A surface that mixes charged and greasy side chains poses a double problem: a binder has to cover the nonpolar patches without stranding the neighboring charges away from water. The site here was such a surface, spread over helices and loops of a tyrosine-specific protein phosphatase domain-containing protein from Gammaproteobacteria. All structures and outcomes below were computed, and none was measured.

Target sequence: MFKLKISNLKEALQLSQNWATHTISLLDPDIENDILREIPVAGKGGKLQRYYFYDLYPKDKDLSLLIFLRGESVMATSEQLQELLALTAPLKSTDKLLVHCHAGVSRSTAVACAVLCQHGLTPSQAVKYVVSIRPQAHPNKYVLTLFDDILGLKGELVVAGTEEIVIFKKKHFTSLFRR

Starting design, a 94-residue minibinder: MSAEEALRILNELIEELDDLFDEDDDAVTRRRLAELAEKIREVARRMGDRELEEVAADHIQYIRESNINAHRHIPVLIATAQKIRRRIREAMAQ

Predicted starting complex, target first:
């Protein structure tokens, strides 16, 4: 199994260059191109794929508000996620995958769950593992839904990432306090 | 409040909002977002944009009442500040 890290944008600036062999970079669209910030770049010999889509769900209160405010809303697409999975499909045990978004909580954790399922974990195992390395994980439900369909997981990834995760987080906290 | 002053304030607010992605504490992020959203609302009010003043006011309430991760509010607040700025720039061009 490849090594996996999940991070926010600030953490990713160093990790993408100094640790990762492969980076998946997930950012908000900057339609007005007026927010200047450092973004991760690959280290020598590394690979990086970058995608722009909001951390939203189609029925999210903010979807219609963003359409009013900006004239459009940019959601993840199945095509983007299929392309992402083509990058991660050949990952080997010597590879180091970094997945990041702005906060390292929602989009990146959904992608990480899906890639773990691609590499043989059950949805429950993938979500449990992501919580163990990123306790603040709160995977984006829409991204999980798209991956669930792409991977043929019959709704199991969505259930694991939205419902079972509550149980895994409670058990994680309980384990910390019993020491 | 002059148009030029409003533009400077809005540009600063957009940067401060973007920086909040680096804050790991949800309660700290949420408190700061409410403060920045109030400043966005006040710029809209002083520039006479009642529509966007009301949008900001509604979102302040949503920040306080919702249980979603605080970071998820950042793009909407940035977009609100950007739209107020866009309307000010359009008015200046006339």
């Amino acid at each position: 199994m490849f090594k996996l890290k999940i991070s926010n944008l600030k953490e990713a600036l160093q990790l993408s260059q100094n640790w990762a062999t492969h980076t998946i970079s997930l950012l908000d669209p900057d339609i007005e191109n007026d927010i200047l910030r450092e973004i991760p770049v690959a280290g020598k010999g590394g690979k990086l794929q970058r995608y722009y889509f909001y951390d939203l769900y189609p029925k999210d209160k903010d979807l219609s508000l963003l359409i009013f405010l900006r004239g459009e809303s940019v959601m993840a697409t199945s095509e983007q996620l299929q392309e992402l999975l083509a990058l991660t499909a050949p990952l080997k045990s010597t590879d180091k995958l970094l997945v990041h978004c702005h906060a390292g909580v929602s989009r990146s954790t959904a992608v990480a769950c899906a890639v773990l399922c691609q590499h043989g974990l059950t949805p429950s195992q993938a979500v449990k593992y992501v919580v163990s390395i990123r306790p603040q994980a709160h995977p984006n439900k829409y991204v999980l839904t798209l991956f669930d369909d792409i991977l043929g997981l019959k709704g199991e990834l969505v259930v694991a990432g939205t419902e079972e995760i509550v149980i895994f987080k409670k058990k994680h906290f309980t384990s910390l306090f019993r020491r | 409040m002059s148009a030029e002053e409003a533009l400077r304030i809005l540009n600063e607010l957009i940067e401060e909002l973007d920086d909040l992605f680096d804050e790991d504490d949800d309660a700290v992020t949420r408190r700061r977002l409410a403060e920045l959203a109030e400043k966005i609302r006040e710029v809209a009010r002083r520039m006479g944009d009642r529509e966007l003043e009301e949008v900001a006011a509604d979102h302040i309430q949503y920040i306080r009442e919702s249980n979603i991760n605080a970071h998820r509010h950042i793009p909407v607040l940035i977009a609100t500040a950007q739209k107020i700025r866009r309307r000010i720039r359009e008015a200046m061009a006339q």

At the outset, the binder's helix 1 lay against the target's K10, I35, R37 and H102. Helices 3 and 4 met a helical stretch of the target running from D62 to R70, and helix 4 also reached acidic residues such as D34 and D60. Each design was built on the best so far, called the working design, and compared with it.

## Design 1: D18F

Following D18F, the binder was predicted to bind about as strongly as before. The aspartate on helix 1 had touched the target's I35 and formed a salt bridge with R37, whereas phenylalanine lay against R37 and H102. The new packing may have roughly repaid the lost ion pair. The substitution was not kept.

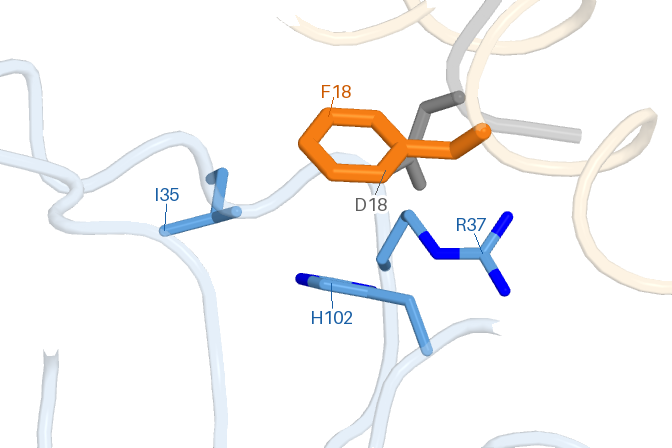
D18F beside the target's I35, R37 and H102, with the old side chain gray, the new one orange and target residues blue. Dashes in these pictures mark polar contacts in a single prediction; the text goes by what most predictions agree on, which may be fewer bonds.

## Design 2: T80V

The interface with T80V was computed to be about equal to that of the working design. Threonine on helix 4 had only grazed the target's L69, and valine, with a methyl in place of the hydroxyl, rested against it. The added nonpolar contact apparently counted for little, and threonine stayed.

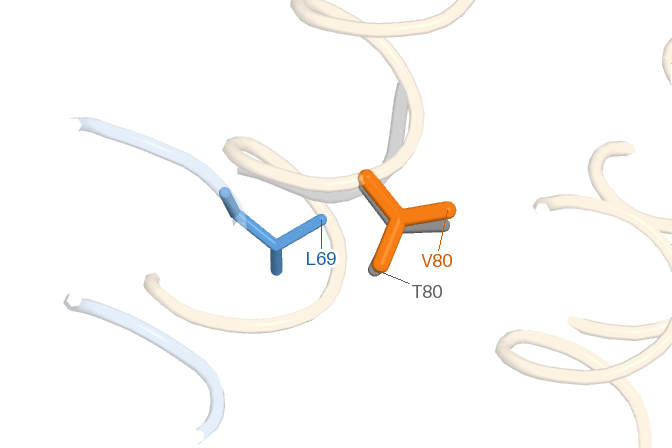
T80V beside the target's L69.

## Design 3: E51D

E51D underperformed the working design in the prediction. Glutamate on helix 3 had lain against the target's F68, which aspartate, one methylene shorter, scarcely reached. The glutamate's length probably mattered, since the charge was unchanged. It was retained.

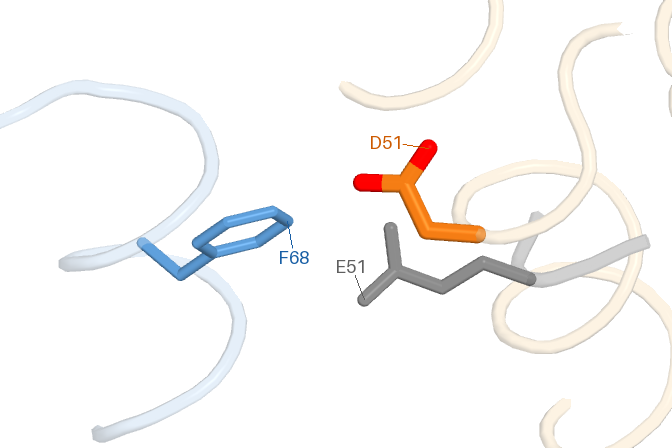
E51D beside the target's F68.

## Design 4: T80L

With T80L in place, predicted binding stayed about level. Like valine, leucine turned the threonine's glancing touch on the target's L69 into real packing. Two nonpolar replacements without benefit suggested a position peripheral to the interface, and the working design was unchanged.

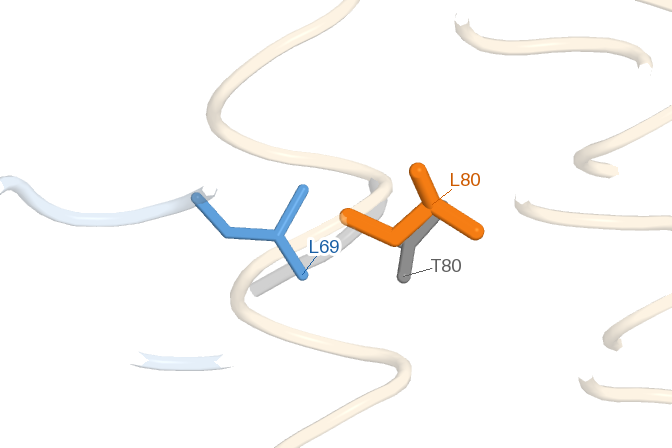
T80L beside the target's L69.

## Design 5: H59R

I read H59R as a predicted gain for binding. Histidine on helix 3 had hardly reached the target's D62 and L65, while arginine formed a salt bridge with D62. Its length and positive guanidinium group plausibly suited that carboxylate. The binder's P75 also gained contact with the target's D28, and its K83 hydrogen-bonded to the backbone of the target's F68. This became the working design.

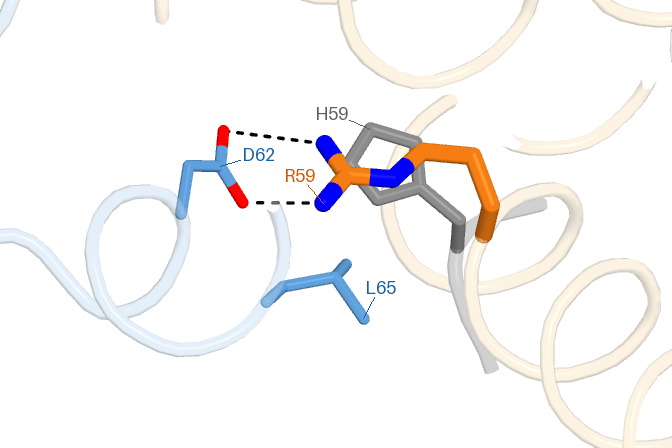
H59R beside the target's D62 and L65.

## Design 6: R85M

Following R85M, modelled binding was about as strong as before. Arginine on helix 4 had paired with the target's E32 and D34, and methionine found no lasting partner. Those salt bridges may have been worth little, as is common for ion pairs exposed to water, or a new hydrogen bond from the binder's D24 to the target's Q136 may have compensated. Arginine stayed.

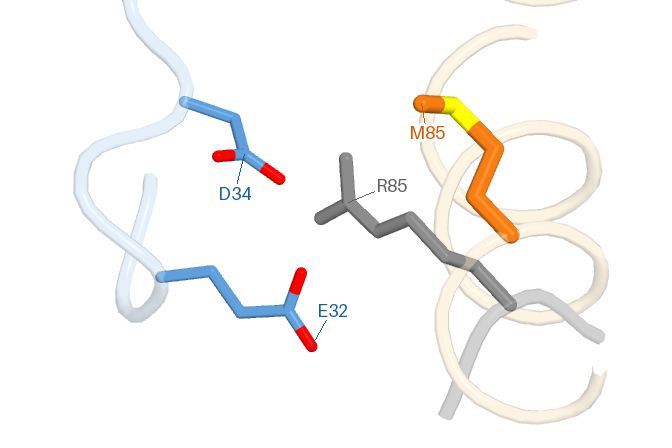
R85M beside the target's E32 and D34.

## Design 7: I78W

The predicted interface with I78W was far worse than that of the working design. Isoleucine on helix 4 had only brushed the target's I35 and R70. Tryptophan pressed against D28 and I31, but the binder's H71, P75 and A79 each lost a contact along the same helix. The bulky indole probably kept that helix from seating well, and it was dropped.

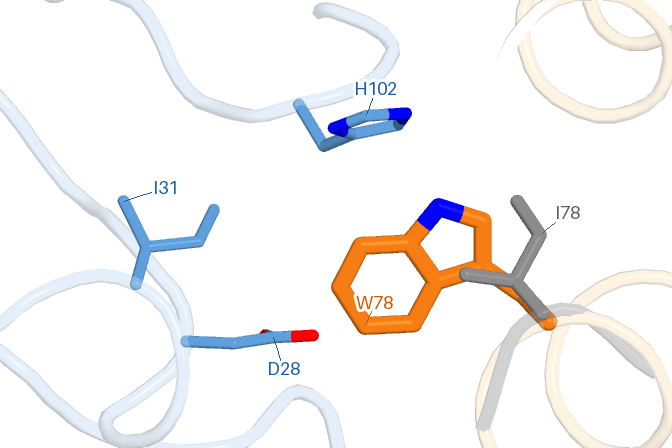
I78W beside the target's D28, I31 and H102, with the old binder laid onto the new pose.

## Design 8: F21W

F21W outperformed the working design in the prediction. Phenylalanine on helix 1 had rested against the target's H102, and tryptophan kept that packing while adding a hydrogen bond to the same residue. An indole offers both a flat face and an NH donor, which seemed to suit this histidine well enough to outweigh a few contacts lost elsewhere. F21W joined H59R in the working design.

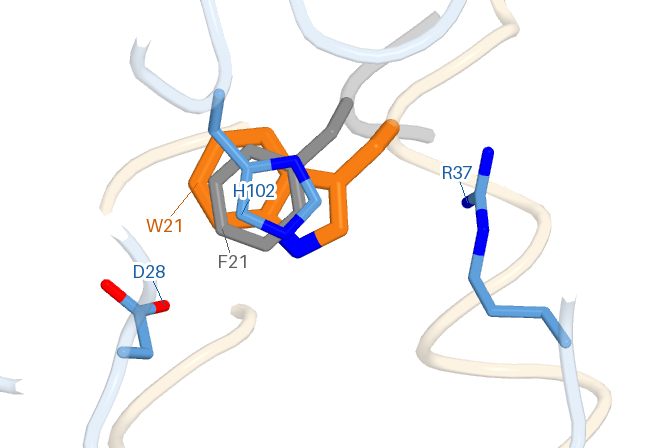
F21W beside the target's D28, R37 and H102.

## Design 9: E15R and D18F

With E15R and D18F in place on helix 1, predicted binding rose. Arginine at 15 barely met the target's L36, against which glutamate had packed. Aspartate at 18 had by now touched only the target's R37, whereas phenylalanine settled among D30, I31, L36 and R37 and made a backbone hydrogen bond to R37. The binder's W21 and D22 also gained contacts with the target's A103 and K10.

The phenylalanine's contacts were suggestive, but D18F alone had made no difference in the starting design. The gain could have depended on E15R, on the substitutions adopted since, or on their combination. Both were carried forward.

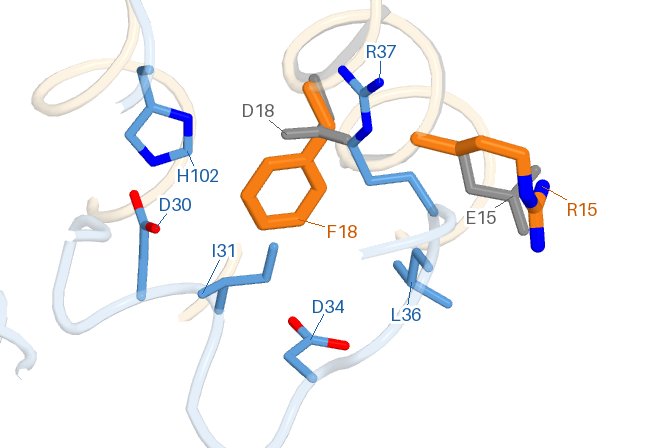
E15R and D18F beside the target's D30, I31, L36, R37 and H102.

## Design 10: D22L

I took D22L to be a large predicted loss for binding. Aspartate on helix 1 had touched the target's K10 and formed a salt bridge with R37, and leucine met H102 instead. The binder's D19 took up pairing with R37, but its F18 lost both packing and a hydrogen bond there. A carboxylate at 22 probably helped organize this basic patch, and it was retained.

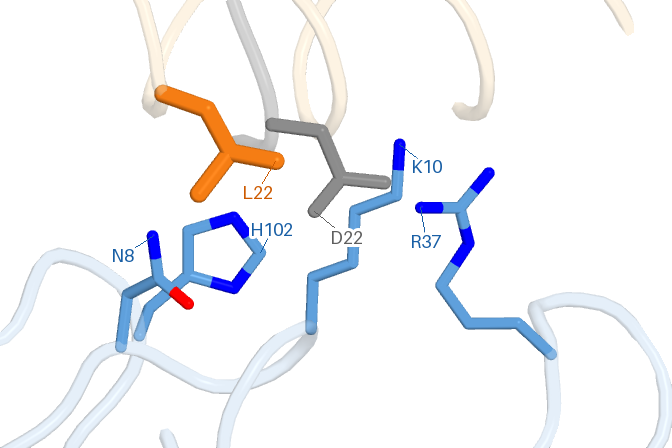
D22L beside the target's K10, R37 and H102.

## Design 11: R59I

Following R59I, the binder was expected to bind far more weakly. Isoleucine on helix 3 gave up the salt bridge to the target's D62 and lay against L65. The pose shifted, and the binder's distant F18 lost its contact with the target's D30 and its hydrogen bond to R37. Arginine may therefore have helped position the whole binder, and it stayed.

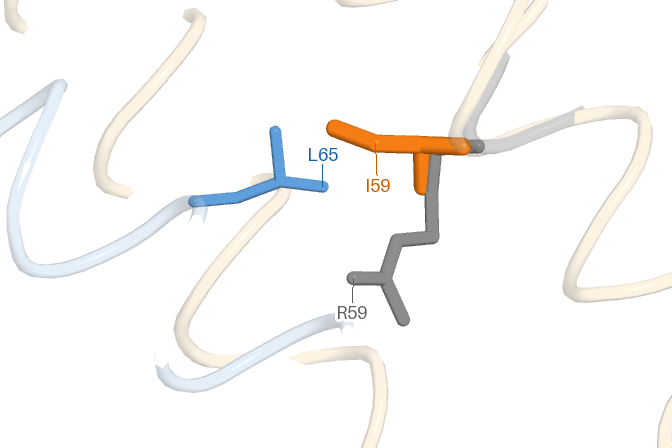
R59I beside the target's L65, with the old binder laid onto the new pose.

## Design 12: Q82A and K83R

The computed interface with Q82A and K83R was worse than that of the working design. Glutamine on helix 4 had hydrogen-bonded to the target's D34, R70 and the backbone of D30, none of which alanine engaged. Arginine at 83 kept the lysine's contact with the target's L69 but lost F68. The missing hydrogen bonds were a plausible cause, although the two substitutions were not tested apart. Neither was kept.

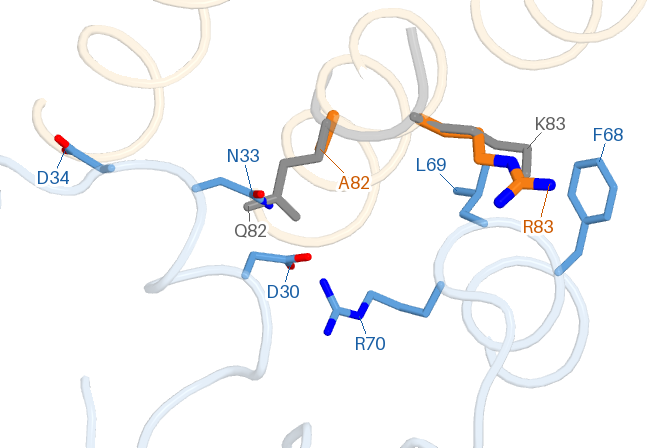
Q82A and K83R beside the target's D30, D34, F68, L69 and R70.

## Design 13: P75M and A79V

The pair P75M and A79V fell far short of the working design in the prediction. On helix 4, methionine lay against the target's Y54 as proline had, and valine extended the alanine's contact with L69 to L66 and R70. Meanwhile the binder's F18, W21 and D22 each lost a contact. Extra bulk may have disturbed the fit of helix 1, but neither substitution could be singled out, and both were dropped.

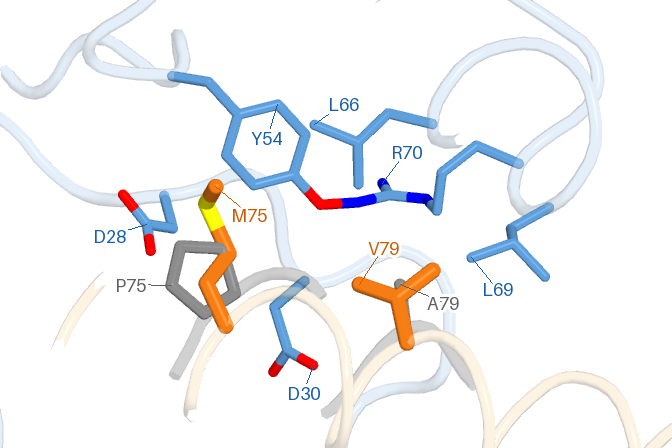
P75M and A79V beside the target's Y54, L66, L69 and R70.

## Design 14: A79L

With A79L in place, modelled binding fell steeply. Alanine on helix 4 had touched only the target's L69, and leucine also reached D30 and Y54. Those residues lost their contacts with the binder's F18 and P75, respectively. Leucine seemed to crowd out its neighbors, consistent with the poor result of the valine-containing pair. Alanine stayed.

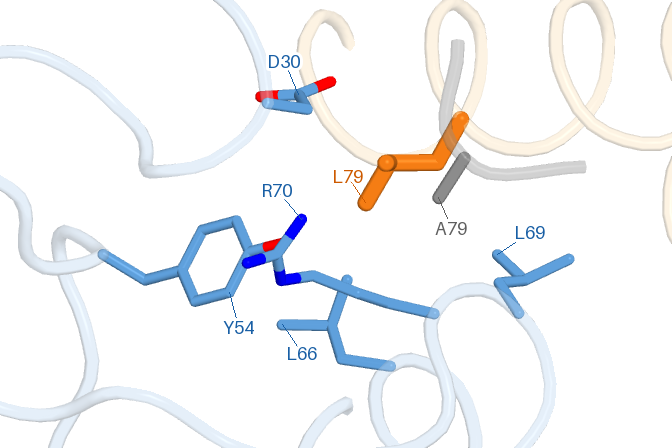
A79L beside the target's D30, Y54, L66, L69 and R70.

## Design 15: R59K

I counted R59K as a predicted loss for binding. Lysine on helix 3 preserved the salt bridge to the target's D62, so the local contact did not explain the result. Farther away, the binder's I14, F18 and D22 each lost an interaction. Since histidine, isoleucine and lysine had all trailed arginine, its reach and guanidinium geometry may have mattered beyond charge alone. It was retained.

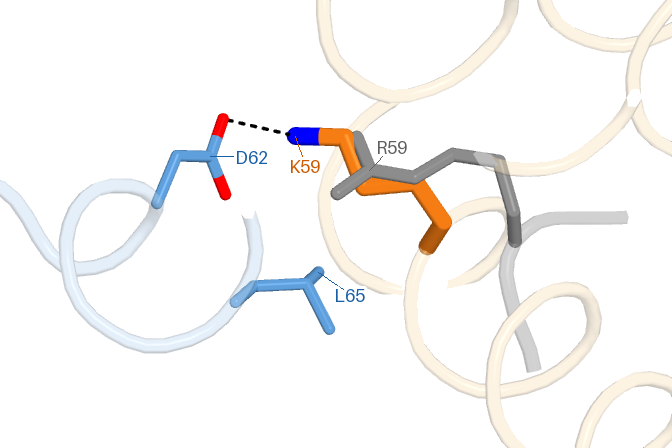
R59K beside the target's D62 and L65.

## Design 16: K83L and R85K

Following K83L and R85K on helix 4, predicted binding was about as strong as before. Leucine at 83 kept the contact with the target's L69 and lost F68, while lysine at 85 maintained the salt bridge to D34. Both positions appeared tolerant, hinting that Q82A had been the costlier half of the earlier pair with K83R. The working design was unchanged.

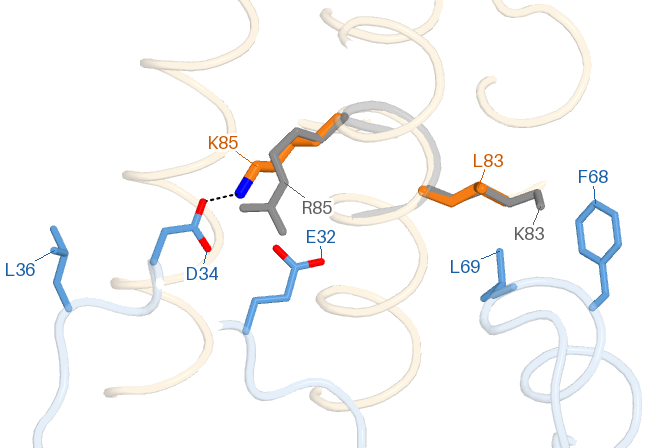
K83L and R85K beside the target's D34, F68 and L69.

## Design 17: Q82E and R86Y

The predicted interface with Q82E and R86Y was far worse than that of the working design. On helix 4, glutamate exchanged the glutamine's hydrogen bonds for a salt bridge to the target's R70 and put negative charge near D30. Tyrosine removed the arginine's like-charge approach to R70, but also its hydrogen bond to the backbone of the target's L69, and made no stable contact. Either substitution could have been responsible, and neither was kept.

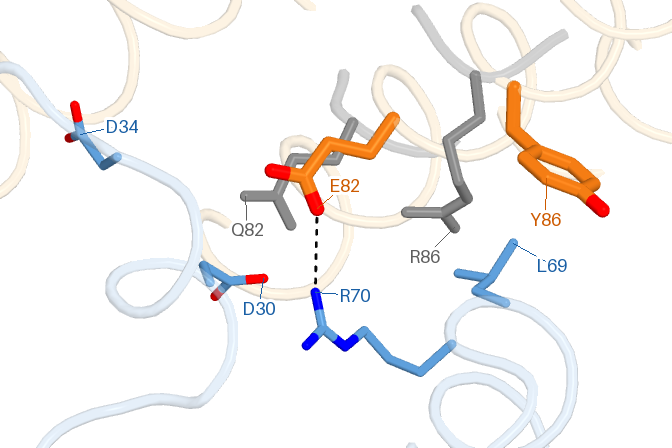
Q82E and R86Y beside the target's D30, D34, L69 and R70.

## What the predictions favored

The best overall was design 9, carrying E15R, D18F, F21W and H59R. It was predicted to bind far better than the start, with a confidently modelled interface.

Final sequence: MSAEEALRILNELIRELFDLWDEDDDAVTRRRLAELAEKIREVARRMGDRELEEVAADRIQYIRESNINAHRHIPVLIATAQKIRRRIREAMAQ

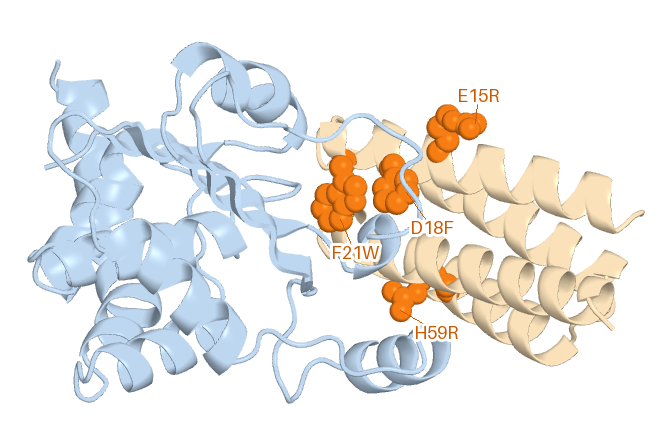
The final complex, with the target pale blue, the binder pale orange and side chains that differ from the start as orange spheres.

On the binder's helix 1, the predictions favored tryptophan at 21 to pack and hydrogen-bond with the target's H102, and aspartate at 22 facing the target's K10 and R37. Phenylalanine at 18 fitted against the target's I31, L36 and R37, though a benefit appeared only alongside R15 in the later background. On helix 3, they favored arginine at 59 opposite the target's D62, and glutamate at 51, long enough to reach the target's F68.

On helix 4, they favored a close fit, with isoleucine at 78 and alanine at 79. Less certainly, since these were changed only in pairs, they favored proline at 75, arginine at 86 and a neutral amide at 82 to link the target's D30, D34 and R70. Binder positions 80, 83 and 85 tolerated some change without gain. The changes to avoid were added bulk at 78 or 79, a shorter acid at 51, a nonpolar residue at 22 or 59, and even lysine in place of the arginine at 59.